# Nanobody design against a bacterial GAK system XXXCH domain-containing protein

Target sequence: MLESKKRMSQYYSDLKSALEKGKGDPETIFRDFEKASRDFLGETGKVPREVGDDFLKQVARVGAKIKAGDLAGAREEYGALKDRKKSCHNEYKD

Starting nanobody (VHH): QVQLVESGGGLVQAGGSLTLSCVASGRNLYAYSMGWFRQAPGKEREFVAAITSVDGTTNYADSVKGRFTISRDDAKNTVYLQMNSLKPEETAVYYCAAAGTEIDSPPEEEYDYWGQGTQVTVSS

Predicted starting complex, target first:
């Protein structure tokens, strides 16, 4: 398993805790999640371009809500990430 | 790992133009925000231009705004810097860099991957 995939999954979970339970700083955790996600997409080569693009657009929506301080909106956009993250990780498998 | 290779540098007279290219191998550049930096001898490296991955938003240092254009062609895994109306003070090594976050005006420390640089020399 790529190290970036492991980091992506960990920060995804940390971000959920920050948005739903107030655990940690959502802006810092989001930045780490985004870095891990982009490294995974850059490294793997196996995720179809359109799947990766769609995922990154959704990540940007979450980031925009967090930057605006709209945590309720961030939780909604975070909810939309789940299936997209699964699609990226499933496409990594042979 | 990302390997970034710059090209297109050289000697040009003041008022001239150059196009720099940055080609990535082994990685999908579409996943990254891309930037150009430059460093003159004895000076600190400075930001020149950046382009985001999500919507292609560009940002420029004030000193180059209106004269330089950054663009990307993700199908060719390449980023470009078109430099027009070059001035002698723009003599420097120009570096391509990739960032793992969406950055519109980057602190240099947010860029994780760097090329080796290409020399641009602008004679007066």
């Amino acid at each position: 398993m790529l190290e970036s995939k492991k980091r992506m999954s960990q920060y995804y979970s940390d971000l959920k805790s920050a948005l739903e339970k107030g655990k940690g700083d959502p802006e810092t955790i989001f930045r780490d999640f985004e870095k891990a996600s982009r490294d995974f997409l850059g490294e793997t080569g196996k995720v179809p371009r359109e799947v990766g693009d769609d995922f990154l657009k959704q990540v940007a929506r979450v980031g925009a809500k967090i930057k605006a301080g709209d945590l309720a909106g961030a939780r909604e956009e975070y909810g939309a990430l789940k299936d997209r993250k699964k699609s990226c990780h499933n496409e990594y498998k042979d | 790992q990302v390997q970034l290779v710059e090209s297109g540098g050289g000697l040009v007279q003041a008022g001239g133009s150059l196009t720099l290219s940055c080609v990535a191998s082994g990685r999908n550049l579409y996943a990254y925000s891309m930037g150009w930096f430059r460093q003159a001898p004895g000076k600190e490296r400075e930001f020149v231009a950046a382009i985001t991955s999500v919507d292609g938003t560009t940002n420029y240092a004030d000193s180059v705004k209106g004269r330089f254009t950054i663009s990307r062609d993700d199908a060719k895994n390449t980023v470009y810097l078109q430099m027009n109306s070059l001035k002698p003070e723009e003599t420097a090594v120009y570096y391509c860099a990739a960032a793992g976050t969406e950055i519109d005006s980057p602190p240099e420390e947010e860029y994780d991957y760097w090329g080796q640089g290409t020399q641009v020399t602008v004679s007066s």

The site was a mostly helical, highly charged surface of the target, running from R31 to A60 and including loop residues T44, G45 and V47. The nanobody met it with all three CDRs and framework residue D74. Numbering is sequential along each chain, not by an antibody scheme. All structures and binding outcomes here were computed, and none was measured in an assay.

## 1. R27I

Predicted affinity after R27I turned out far lower than for the starting design. In CDR1, R27 had rested against target G42 and E43, whereas the mutant could not be placed reliably on the target. Those modest contacts did not explain so large a loss.

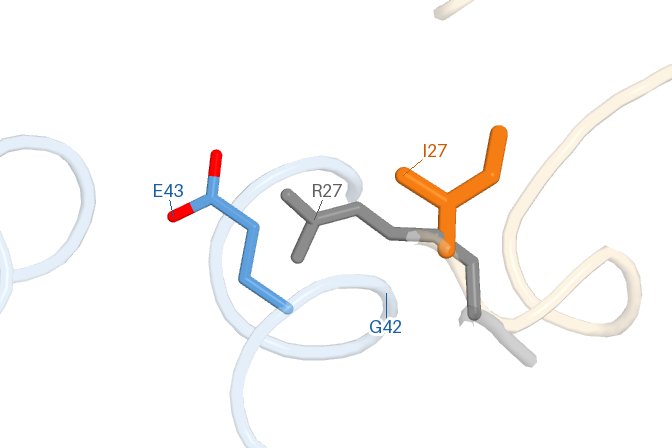
R27I near target G42 and E43, with the old side chain gray, the new one orange and target residues blue. Only one of the repeated predictions is pictured each time, with dashes for its possible hydrogen bonds; the description keeps to bonds found in a majority of the models.

## 2. Y32S

With Y32S, binding was expected to fall far below that of the starting design. Y32 in CDR1 had lain against target R38 and G42 and hydrogen-bonded to D39. No dependable pose emerged with serine, which keeps a hydroxyl but probably lacked the reach and surface to replace the ring.

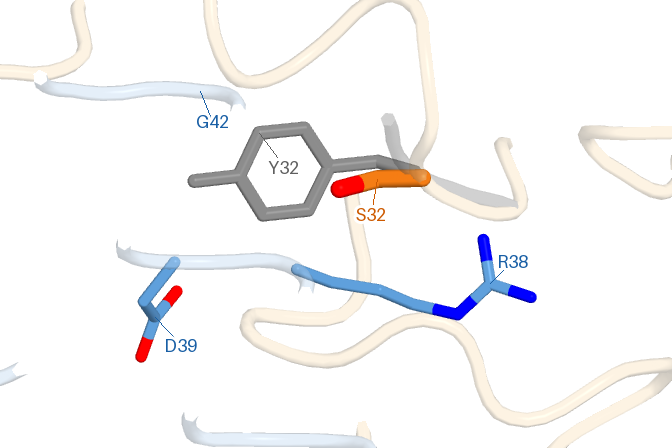
Y32S overlaid on the earlier design's pose, with target R38, D39 and G42.

## 3. N28R/E102N

Modelled binding with N28R/E102N improved greatly, making this the best design so far. In CDR1, R28 kept the backbone hydrogen bond to target G42 and added bonds to the backbone of L41, T44 and V47. Arginine suits such a spot, since it can donate hydrogen bonds to several carbonyls where a helix ends.

In CDR3, N102 kept the backbone bond to target E34 but gave up the salt bridge to R38. The mutations came together, so neither could take sole credit.

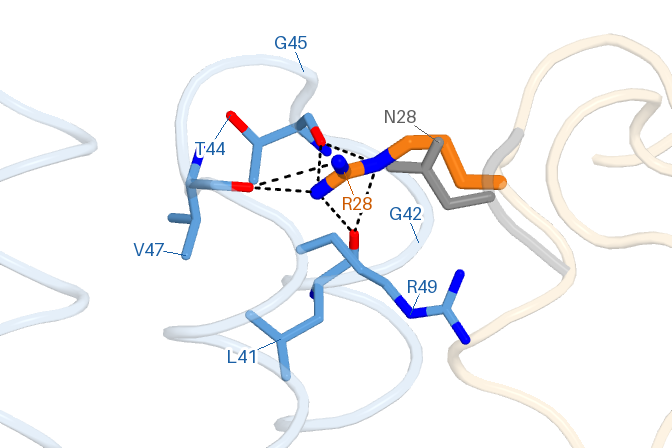
N28R among target L41, G42, T44, G45, V47 and R49.

## 4. R27I

All told, R27I on this new background was predicted to bind about as well as the best design so far, and was not kept. R27 had by now formed salt bridges with target D39 and E43, while isoleucine touched only G42. A new salt bridge from binder E110 to target K35 may have compensated.

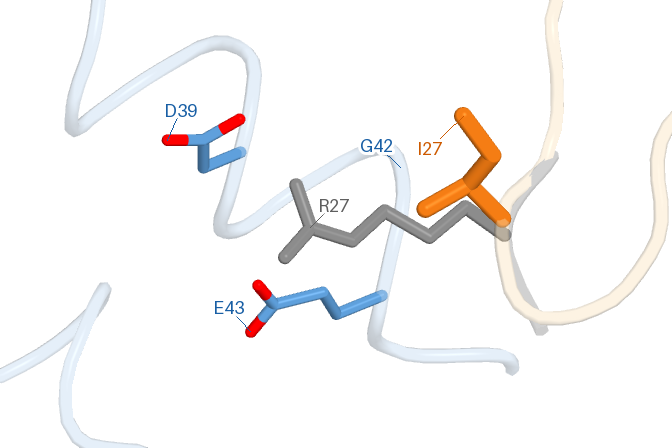
R27I beside target D39, G42 and E43.

## 5. Y30V

Y30V was predicted to underperform the best design so far by a wide margin. Y30 in CDR1 had lain over target R49 and G52, and the valine mutant had no credible bound position. A flat ring can cover an arginine and approach a glycine closely, which a short, branched side chain probably could not.

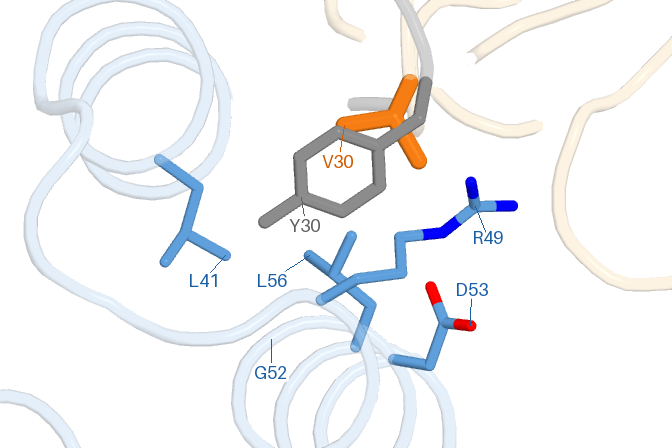
Y30V overlaid on the earlier design's pose, with target L41, R49, G52, D53 and L56.

## 6. G100P

Computed affinity after G100P came out higher, and this became the best design so far. In CDR3, glycine's backbone hydrogen bond with target K35 gave way to proline resting against that lysine, and binder Y32 gained contact with target G42. Proline may have helped by stiffening the loop in a useful shape.

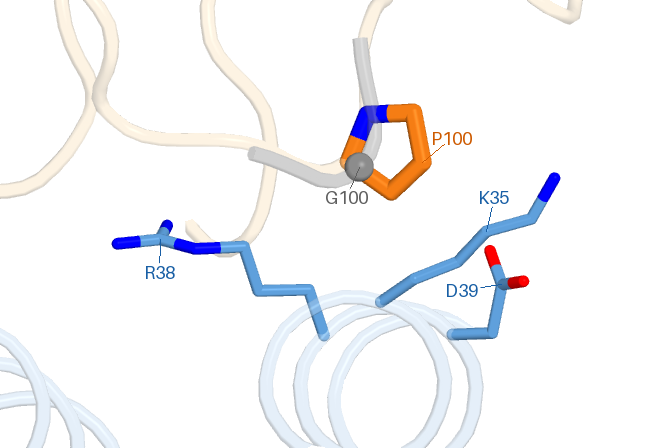
G100P beside target K35, R38 and D39.

## 7. Y32R

Once Y32R was introduced, expected binding dropped far below the best design so far. Y32 had hydrogen-bonded to target D39 and touched G42, but the mutant's pose was too uncertain to interpret. Although arginine could in principle pair with D39, this result and Y32S suggested that the ring itself mattered.

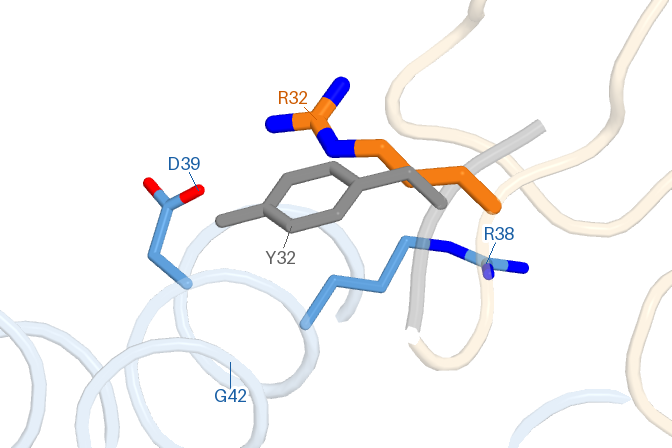
Y32R near target R38, D39 and G42.

## 8. S53T

Predicted binding with S53T held about level, and serine stayed. Both side chains hydrogen-bonded from CDR2 to target R38, so the hydroxyl seemed to be the useful feature. Nearby contacts shifted, including the loss of binder V54 against target L56, with little net effect.

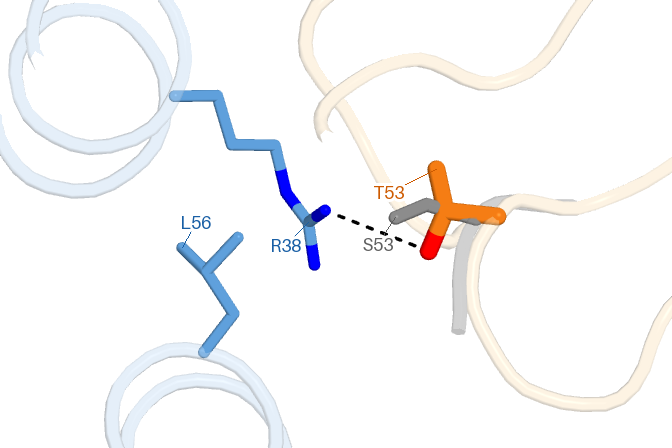
S53T with target R38 and L56.

## 9. R28E

Overall, R28E was modelled to bind more weakly than the best design so far. The backbone bond to target G42 survived, but those to L41, T44 and V47 disappeared. A carboxylate cannot donate hydrogen bonds to carbonyls, which likely accounted for the decline.

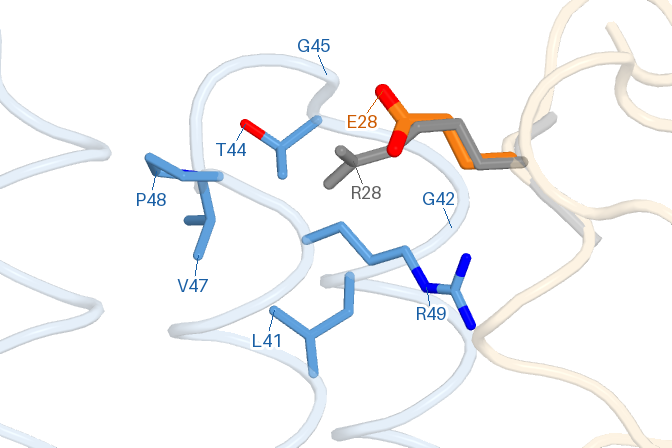
R28E beside target L41, G42, T44, G45 and V47 to R49.

## 10. Y30I

Y30I fell far short of the best design so far in predicted binding. The tyrosine had covered target R49 and G52, and isoleucine, like valine, yielded no trustworthy pose. Hydrophobicity alone was apparently not enough.

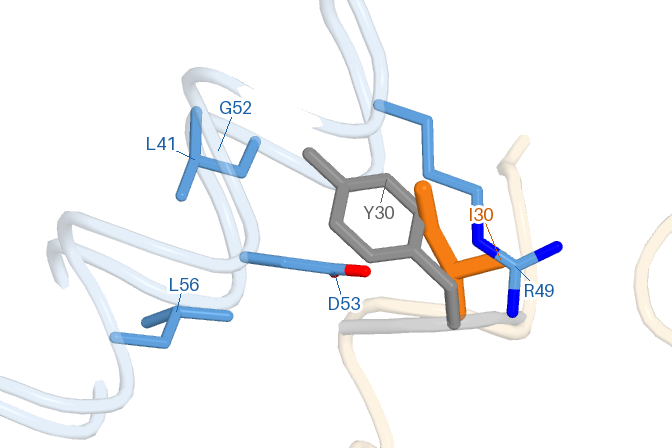
Y30I near target L41, R49, G52, D53 and L56.

## 11. A31Y

Predicted affinity after A31Y was lower than for the best design so far. This CDR1 position kept its backbone bond to target R38 and its contact with L41, but its side chain now met L56 instead of R38. Binder Y30 shifted from target G52 to D53, and binder R28 lost its bond to T44. The larger ring seemed to unsettle its neighbours.

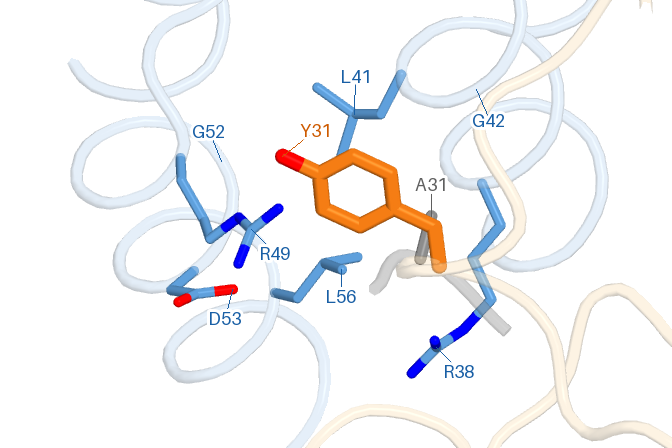
A31Y among target R38, L41, G42, R49 and L56.

## 12. T101Y

With T101Y, binding was expected to increase, giving a new best design so far. Threonine in CDR3 had only grazed target E34 and R38, whereas tyrosine lay across R31, E34 and K35. Their long side chains offer aliphatic stretches that a ring can cover, a plausible source of the gain. Binder E110 also gained a salt bridge to target R31, and binder Y113 a hydrogen bond to K35.

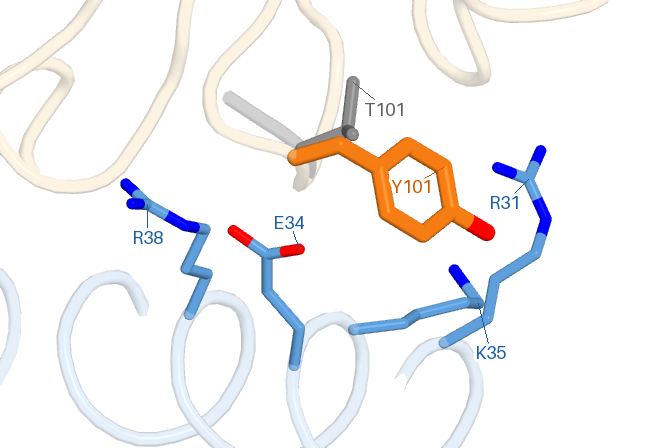
T101Y with target R31, E34, K35 and R38.

## 13. P100Y/Y101M

Modelled binding with P100Y/Y101M worsened sharply, and the pair was dropped. P100 and Y101 had together covered target R31, E34 and K35, and the mutant found no convincing pose. Losing either the proline's rigidity or the ring at 101 could have been responsible.

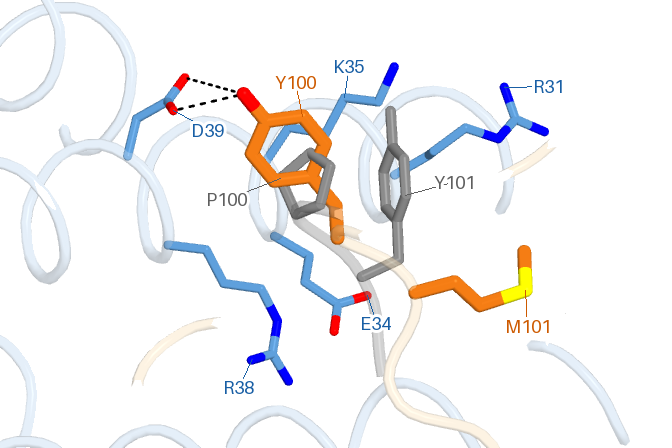
P100Y/Y101M near target R31, E34, K35, R38 and D39.

## 14. Y30R/Y101W

All told, Y30R/Y101W was predicted to bind far more weakly than the best design so far. W101 kept the tyrosine's contacts and added a hydrogen bond to the backbone of target R31. R30 still touched target R49 but left G52, and bonded to the backbone of V47 and R49, while binder R28 lost its bonds to L41 and V47. The two arginines may have competed for the same loop, though neither mutation was tested alone.

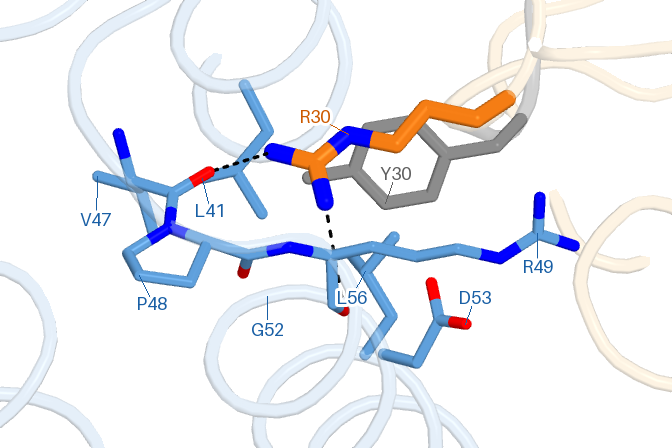
Y30R beside target L41, V47, P48, R49 and G52.

## 15. R27I

Assessed on the current background, R27I was predicted to perform much like the best design so far, and arginine stayed. Isoleucine again kept only the contact with target G42. The salt bridges to D39 and E43 went, as did binder Y113's hydrogen bonds to K35 and D39. The contacts did not explain why this cost so little.

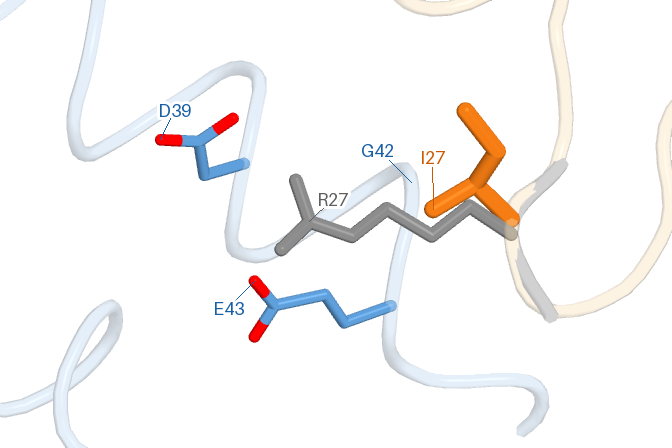
R27I with target D39, G42 and E43.

## 16. P100A

Computed affinity after P100A turned out far below the best design so far. Alanine still touched target K35 and also reached R38, although binder Y32 lost its contact with R38. Contacts alone hardly explained the drop, which fitted the idea that proline worked by constraining CDR3.

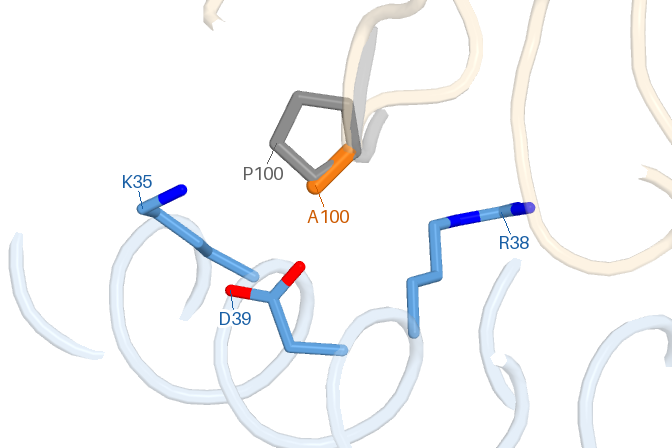
P100A beside target K35, R38 and D39.

## 17. R28Q

With R28Q, expected binding decreased relative to the best design so far. Glutamine kept the hydrogen bonds to the backbone of target L41, G42 and T44 but missed V47. Shorter and uncharged, it appeared to be only a partial substitute for arginine.

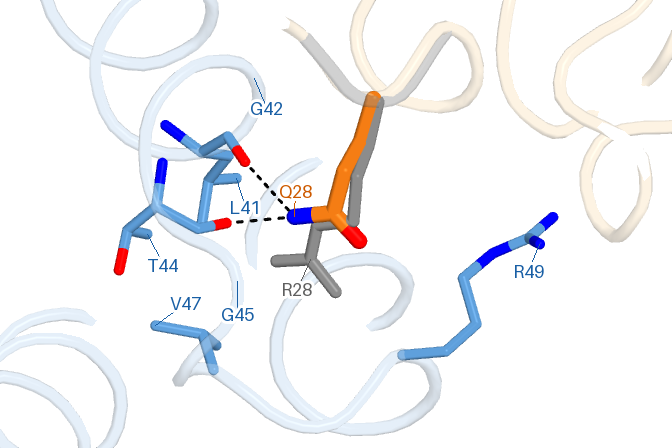
R28Q among target L41, G42, T44, G45, V47 and R49.

## The final design

The best design overall was mutant 12, carrying N28R/G100P/T101Y/E102N. It had a confidently modelled interface and was predicted to bind far better than the start.

Final sequence: QVQLVESGGGLVQAGGSLTLSCVASGRRLYAYSMGWFRQAPGKEREFVAAITSVDGTTNYADSVKGRFTISRDDAKNTVYLQMNSLKPEETAVYYCAAAPYNIDSPPEEEYDYWGQGTQVTVSS

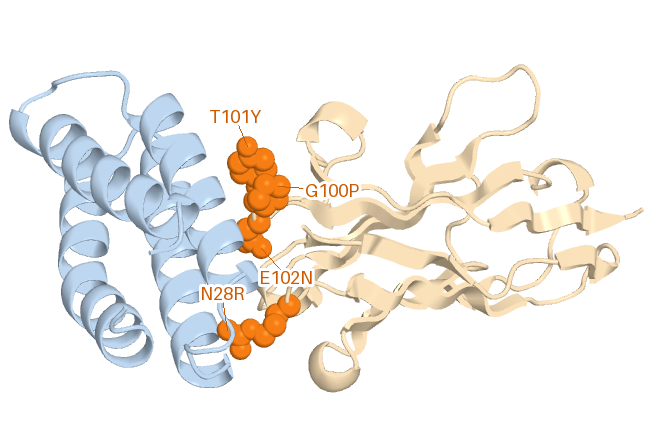
The whole final complex, with the target pale blue, the binder pale orange and side chains that differ from the start as orange spheres.

## What the target wants from a binder

In CDR1, the predictions favored arginine at 28, bonding to the backbone of target L41, T44 and V47. They also favored tyrosine at 30 over target R49 and G52, a small residue at 31 against R38 and L41, and tyrosine at 32 reaching D39. In CDR3, they favored proline at 100 against target K35 and tyrosine at 101 across R31, E34 and K35.

Serine and threonine served about equally at binder position 53. R27 mattered in the starting design but was replaceable by isoleucine in later ones, and the contribution of N102 was never isolated.

The predictions argued against valine or isoleucine at 30, serine or arginine at 32, glutamate or glutamine at 28, a bulky ring at 31, and giving up proline at 100. Although the site was rich in charges, the models favored rings laid over its long side chains and hydrogen bonds to its exposed backbone, while salt bridges could sometimes be lost at little predicted cost.